Mutations in a minibinder against a Nostoc WD40 repeat protein

The target was a WD40 repeat domain-containing protein from an unclassified Nostoc, possibly a single domain of it.

Target sequence: MWDSIESLAISPDGKILICGNYDGTIKLWSLEQGKLLHTWRDGSSSVLGLALSRDGKTLASSNEDSTIHIWQFK

Starting binder sequence: DPPFVLRHLEFRLPGEGARELAREIMEVLSEFLSSDDVTEEDIERYVEEIAEIIEAAPGETPDEVLERLYEAFEAIAEARAQ

Predicted structure:
Amino acid sequence: MWDSIESLAISPDGKILICGNYDGTIKLWSLEQGKLLHTWRDGSSSVLGLALSRDGKTLASSNEDSTIHIWQFK
Amino acid sequence: DPPFVLRHLEFRLPGEGARELAREIMEVLSEFLSSDDVTEEDIERYVEEIAEIIEAAPGETPDEVLERLYEAFEAIAEARAQ
Repeated sequence: MWDSIESLAISPDGKILICGNYDGTIKLWSLEQGKLLHTWRDGSSSVLGLALSRDGKTLASSNEDSTIHIWQFK
Repeated sequence: DPPFVLRHLEFRLPGEGARELAREIMEVLSEFLSSDDVTEEDIERYVEEIAEIIEAAPGETPDEVLERLYEAFEAIAEARAQ
């Protein structure tokens, strides 16, 4: 389980953990509730890197297939 | 896109060395996005610069692309300090 996680980021308020996985998915975890909130597909290859802005509204990710994704949240 | 997402952009890096270039771009992004004084407007400009640089990247070496990226991001950060 922990061996499949390639990359991590924490929201600025310390309440959300963002995990990038070998299968190209990104998972959002509530640290307050201790549970998985969202899973979505970043791409089809491993998520190698994550970078989160200070306001927590922008996430950059990179994949093994040489793509970079920019996700902007509400 | 998932319902909590406002916008999603994908940049596919061209050419030989694309994997290393992607890694280097993420290091630059990590440095600049995590800065204490980065605004939403700065982020929009960072995204625009990435798009322009990647569009122009065919025919450039990874080092040339990275130099342009650092210069552009530093200029954005410097303008903010004014």

Every structure and every verdict on binding below came from computation, not from experiment.

The first design made R23Q in the binder's first helix, where Arg23 had no lasting contact with the target. With R23Q, predicted binding came out about equal to that of the starting binder. Gln23 only grazed the target's Leu48, so the position probably lay too far toward the edge for its charge to matter. The starting binder remained the current lead.

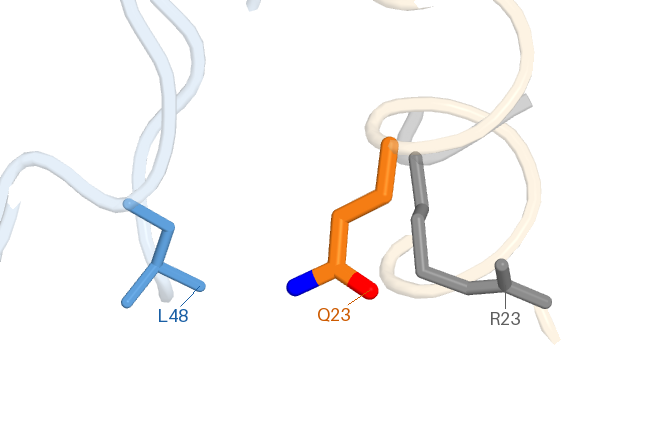
R23Q beside the target's Leu48, with the old side chain in gray, the new one in orange and target residues in blue. Throughout, dashed lines are the polar contacts of just the one model drawn; a bond that most other predictions lack is treated as absent in the text.

The next design combined L9I in the binder's strand with S34F in a loop. Leu9 shared a backbone hydrogen bond with the target's Ile70, and Ser34 brushed the target's Leu52 and Arg54. The binder bearing both mutations was predicted to stick about as well as the current lead. Ile9 kept the backbone bond, while Phe34 lay against the target's Ala51, Leu52 and Ser53. The binder's Leu33 lost its own contact with Ser53, so one contact may simply have been traded for another. Neither mutation was kept.

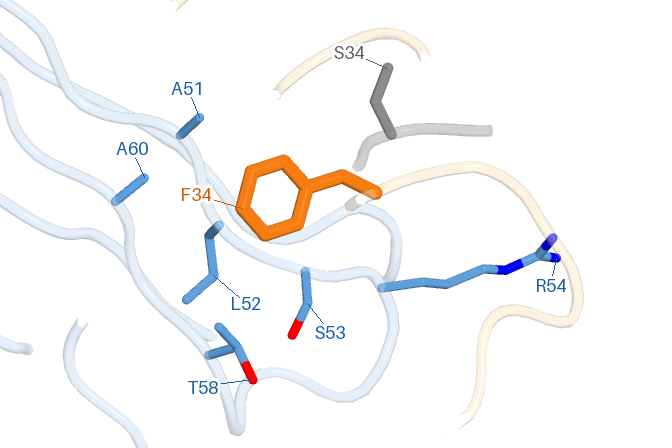
S34F with the target's Ala51 through Arg54, Thr58 and Ala60.

L9Y changed the same strand position alone, where leucine met the target's Ile70 through its backbone. The predictions pointed to a probable gain in affinity. Tyr9 preserved the hydrogen bond and also rested against Ile70. Nearby, the binder's Leu29 gained contact with Ile70 as its Val47 lost it, and its Leu6 and Leu33 settled against the target's Gln72 and Thr58, respectively. The broad aromatic ring likely covered this hydrophobic part of the target strand better than leucine had. This design became the current lead.

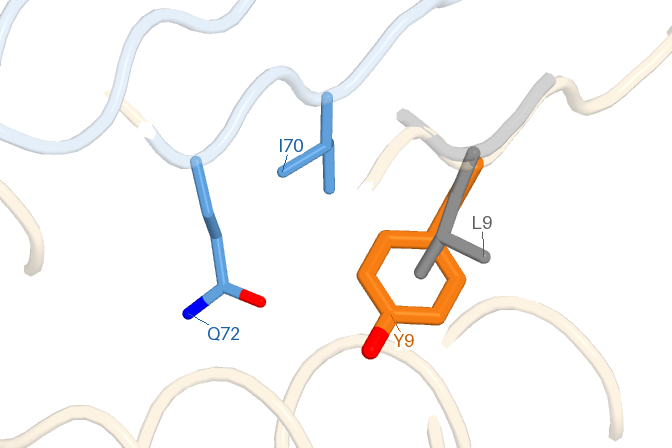
L9Y with the target's Ile70 and Gln72.

E10H and S34M came together. In the binder's strand, Glu10 leaned on the target's His69, while Ser34 in the loop lightly touched the target's Pro12 and Arg54. Introducing the pair left predicted binding intact. His10 still lay against His69, and Met34 made only glancing contact with the target's Leu52 and Arg54. Neither side chain seemed to add a substantial interaction, and the current lead stood.

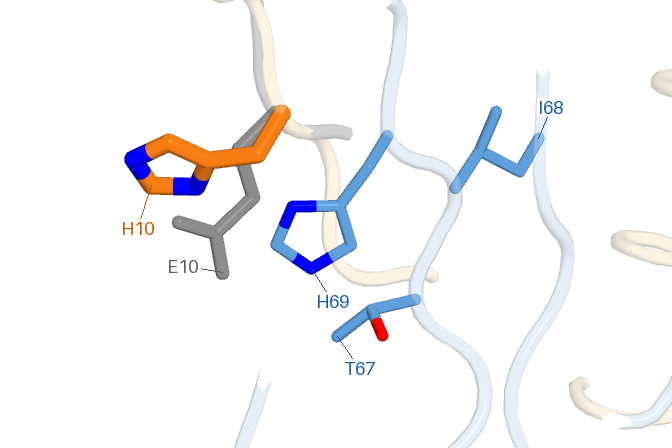
E10H with the target's Thr67, Ile68 and His69.

L6D altered a binder strand residue that formed a backbone hydrogen bond with the target's Gln72 and lay against both Gln72 and Lys74. With L6D, computed binding came out level with the current lead. Asp6 retained the backbone bond and the Lys74 contact, though it no longer nestled against Gln72. Strand pairing depends on main-chain atoms, and these target neighbors were polar, which may explain why a charged side chain was tolerated. The mutation was not carried forward.

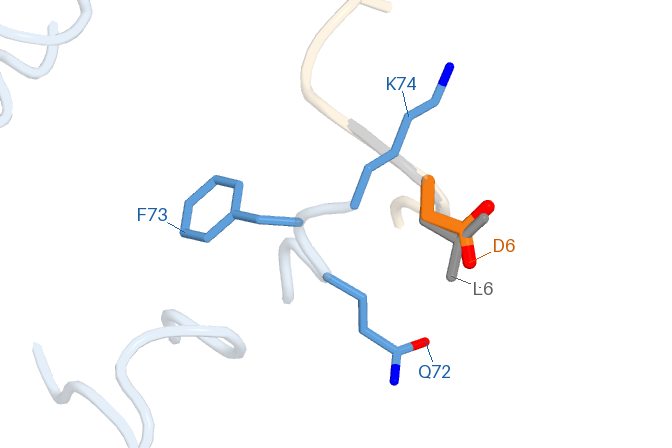
L6D with the target's Gln72, Phe73 and Lys74.

Another design paired F4L with E10T. Phe4, in the binder's N-terminal loop, sat against the target's His38, Trp40 and Phe73 and made a backbone hydrogen bond with Lys74, while Glu10 touched the target's His69. The binder bearing these mutations was predicted to stick worse than the current lead. Leu4 held on to Lys74 but lost the aromatic cluster, and the binder's Pro2 came off Trp40. Thr10 stayed against His69. Removal of the phenyl ring looked like the more probable cause, although neither mutation was tested alone. Both were dropped.

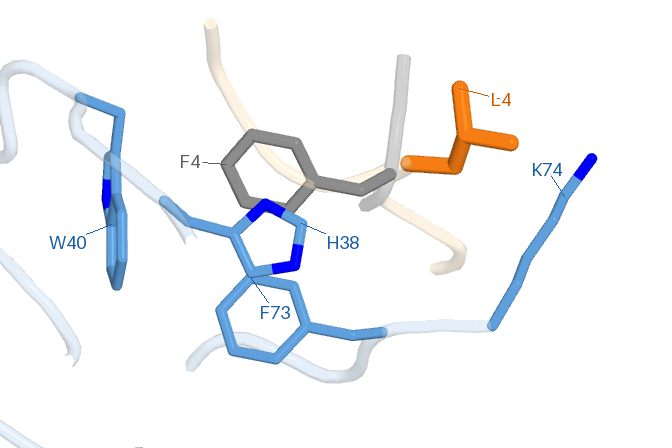
F4L with the target's His38, Trp40, Phe73 and Lys74.

Y9W was tried with L13G. The binder's Tyr9 lay against the target's Ile70 and paired with its backbone, and Leu13, in the loop after the strand, made a backbone hydrogen bond with the target's Ser66. Introducing the two lowered predicted binding. Both backbone bonds survived, and Trp9 touched the target's Ile70 and Gln72, while the binder's Ile43 lost contact with Gln72. These contacts did not clearly explain the result. The larger ring may have crowded Ile43, or glycine may have loosened the loop. The current lead was unchanged.

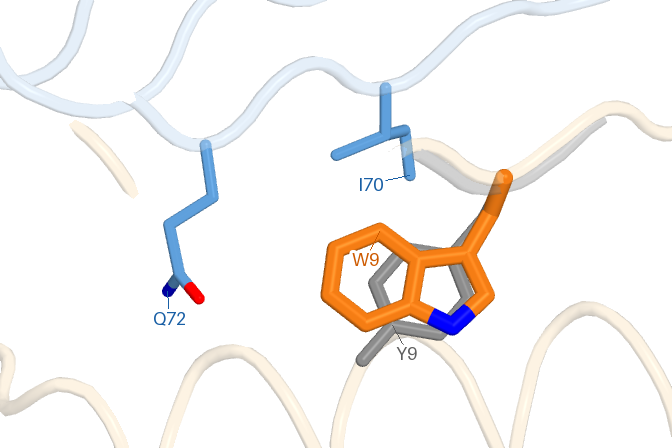
Y9W with the target's Ile70 and Gln72.

P2L replaced a proline in the binder's N-terminal loop that rested on the target's Trp40. With P2L, modelled binding came out weaker than for the current lead. Leu2 moved to the target's His38, the binder's Phe4 lost both His38 and Trp40, and its Pro3 gave up a backbone hydrogen bond to the target's Lys74. Proline restricts the backbone and stacks well on aromatic rings, so it probably held this whole segment in place. The mutation was set aside.

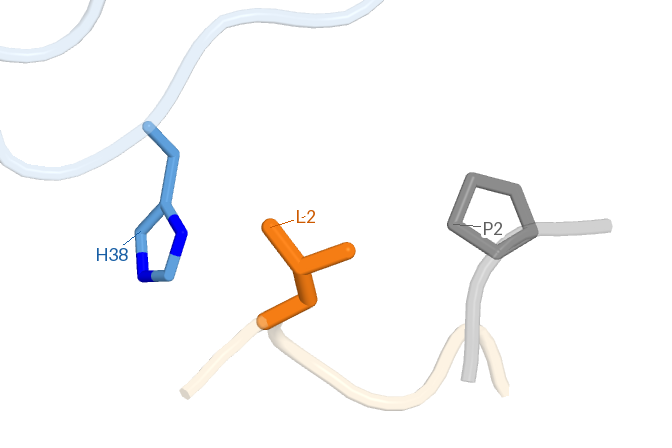
P2L near the target's His38, with the old binder laid onto the new pose.

D1S and S34D changed two binder loop positions. Asp1 skimmed the target's Trp71, and Ser34 had only faint contact with the target's Pro12 and Arg54. The binder bearing both was predicted to stick better than the current lead. Asp34 formed a salt bridge with Arg54, Ser1 made no stable target contact, and the binder's Arg12 gained a hydrogen bond to the backbone of the target's Asp65. The new charge pair was the likeliest reason, consistent with the lack of gain in designs carrying phenylalanine or methionine at position 34, but no design separated S34D from D1S. Both joined L9Y in the current lead.

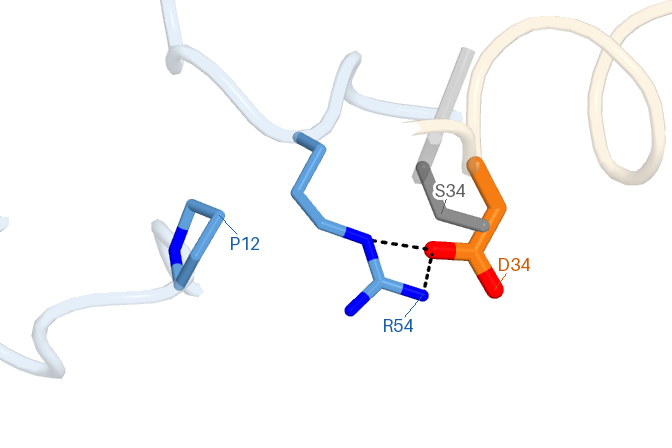
S34D with the target's Pro12 and Arg54.

P2L was then combined with P3L. The binder's Pro2 lay on the target's Trp40, and Pro3 made a backbone hydrogen bond to the target's Lys74. The computed result was a probable large loss of affinity. The binder shifted on the target, with Leu2 against the target's Phe73 and Leu3 against His38 and Trp40. The binder's Phe4 lost His38, and even its helix residues Met26 and Leu29 lost the target's Ile68 and Ala60, respectively. Removing both prolines probably freed the loop to settle in a way that disturbed the wider interface. Neither mutation was kept.

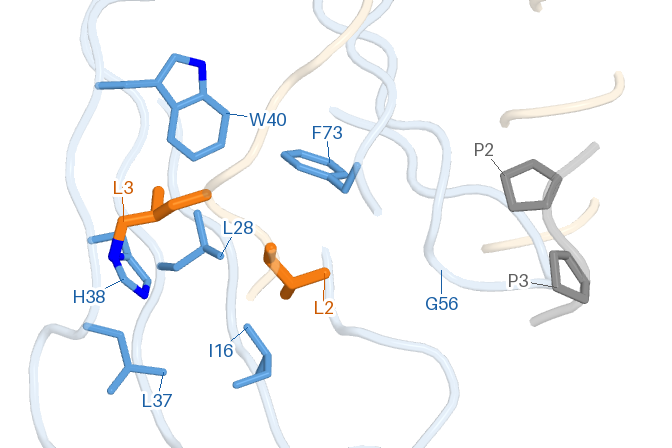
P2L and P3L with target residues including His38, Trp40 and Phe73, with the old binder laid onto the new pose.

M26L came with E44Q. Met26, on the binder's first helix, covered the target's Gly49, Leu50, Ala60, Ser61, Ser62 and Ile68, whereas Glu44 on the second helix had no persistent target contact. Introducing them left predicted binding essentially unchanged. Leu26 covered much the same patch, exchanging Ile68 for Ala51, and Gln44 stayed out of the interface. A hydrophobic side chain of similar size apparently served equally well. The current lead stood.

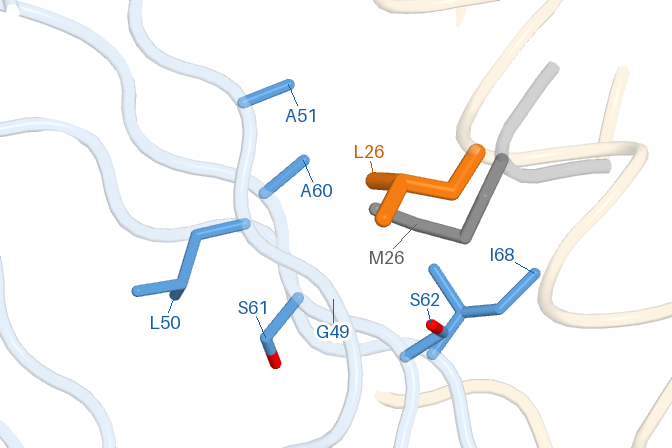
M26L with the target's Gly49 through Ala51, Ala60 through Ser62, and Ile68.

P2L was next made alone in the lead that now carried D1S and S34D, again replacing the proline on the target's Trp40. With this mutation, predicted binding came out weaker than for the current lead. As before, Leu2 went to the target's His38, the binder's Phe4 left His38 and Trp40, and its Pro3 lost the bond to Lys74. The repetition supported the idea that Pro2 positioned its neighbors, and proline was retained.

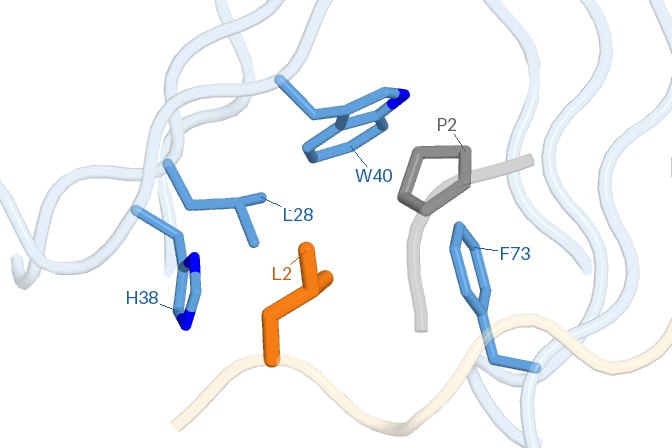
P2L with the target's Leu28, His38, Trp40 and Phe73, with the old binder laid onto the new pose.

A22E changed an alanine on the binder's first helix that sat against the target's Ile68. The binder bearing it was predicted to stick less well than the current lead. Glu22 still touched Ile68 and added hydrogen bonds to the target's Ser62 and the backbone of Asn63, while the binder's Leu29 lost the target's Ala60. The new bonds may not have repaid the cost of stripping water from a carboxylate and fitting it into a space suited to alanine. The mutation was dropped.

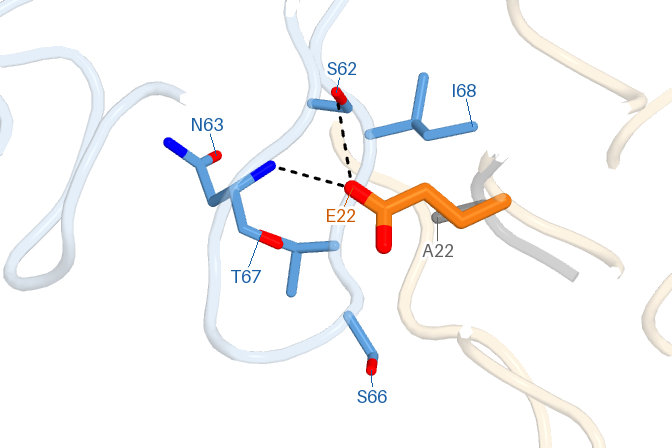
A22E with the target's Ser62, Asn63 and Ser66 through Ile68.

E40D shortened a side chain on the binder's second helix that just reached the target's Gln72. The predictions suggested no real difference in affinity. Asp40 had the same charge and the same marginal contact, which probably explained the result. The current lead kept Glu40.

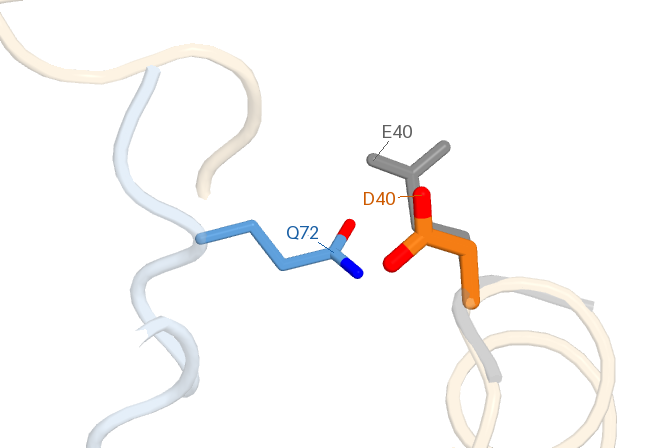
E40D with the target's Gln72.

M26L was also tested by itself, replacing the binder methionine that spanned the target patch around Leu50, Ala60 and Ile68. Introducing it left computed binding intact. Leu26 lost Ile68 but kept the rest of the patch, and the binder's Arg19 picked up contacts with the target's Leu48 and Ser66. Hydrophobic coverage again seemed to matter more than methionine itself. The current lead did not change.

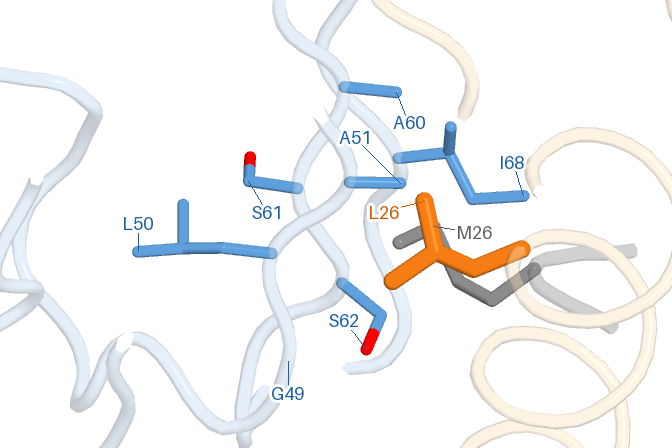
M26L among target residues including Leu50, Ala60, Ser62 and Ile68.

L29F changed a leucine on the binder's first helix that lay against the target's Ala60 and Ile70. With L29F, predicted binding came out far weaker than for the current lead. The binder could not be placed on the target with confidence, so there were no reliable new contacts to interpret. A rigid, bulkier ring may not have fitted where leucine had, and the mutation was discarded.

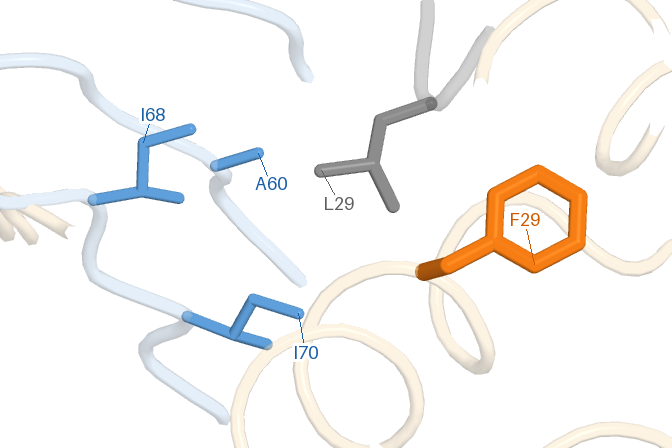
L29F with the target's Ala60, Ile68 and Ile70, with the variant laid onto the earlier design's pose.

The best design overall carried D1S, L9Y and S34D. It was predicted to bind far better than the starting binder, and its interface was modelled with confidence.

Final binder sequence: SPPFVLRHYEFRLPGEGARELAREIMEVLSEFLDSDDVTEEDIERYVEEIAEIIEAAPGETPDEVLERLYEAFEAIAEARAQ

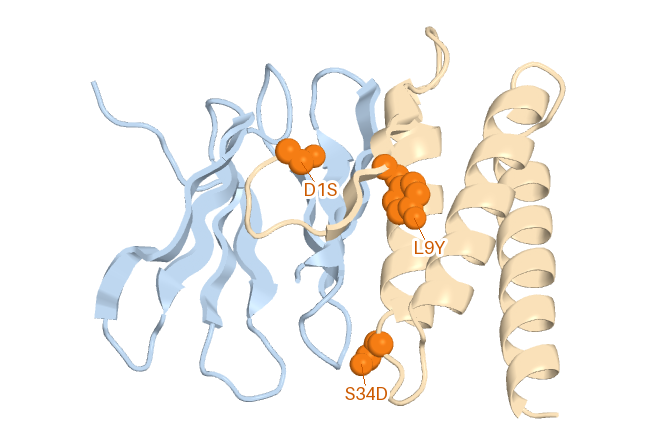
The whole final complex, with the target in pale blue, the binder in pale orange and the side chains changed by D1S, L9Y and S34D as orange spheres.

For this target, the predictions favored a binder whose residues 4 to 13 paired, backbone to backbone, with the target stretch from Ser66 to Lys74. Along that pairing, tyrosine at binder position 9 did better than leucine against the target's Ile70. At the N-terminus, they favored keeping the binder's Pro2, Pro3 and Phe4, a stiff segment presenting rings to the target's His38, Trp40 and Phe73, with the most direct evidence for Pro2. On the binder's first helix, they favored a small alanine at 22, methionine or leucine at 26, and leucine at 29. An aspartate at 34, joining the binder's Asp36 at the target's Arg54, probably helped as well.

Binder positions 6, 10, 23, 40 and 44 each accepted a substitution with little predicted effect. The changes to avoid, by these predictions, were replacing the N-terminal prolines with leucine, putting glutamate at 22 and enlarging Leu29 to phenylalanine. The pairs F4L with E10T and Y9W with L13G were also disfavored, although the share of each mutation remained unresolved.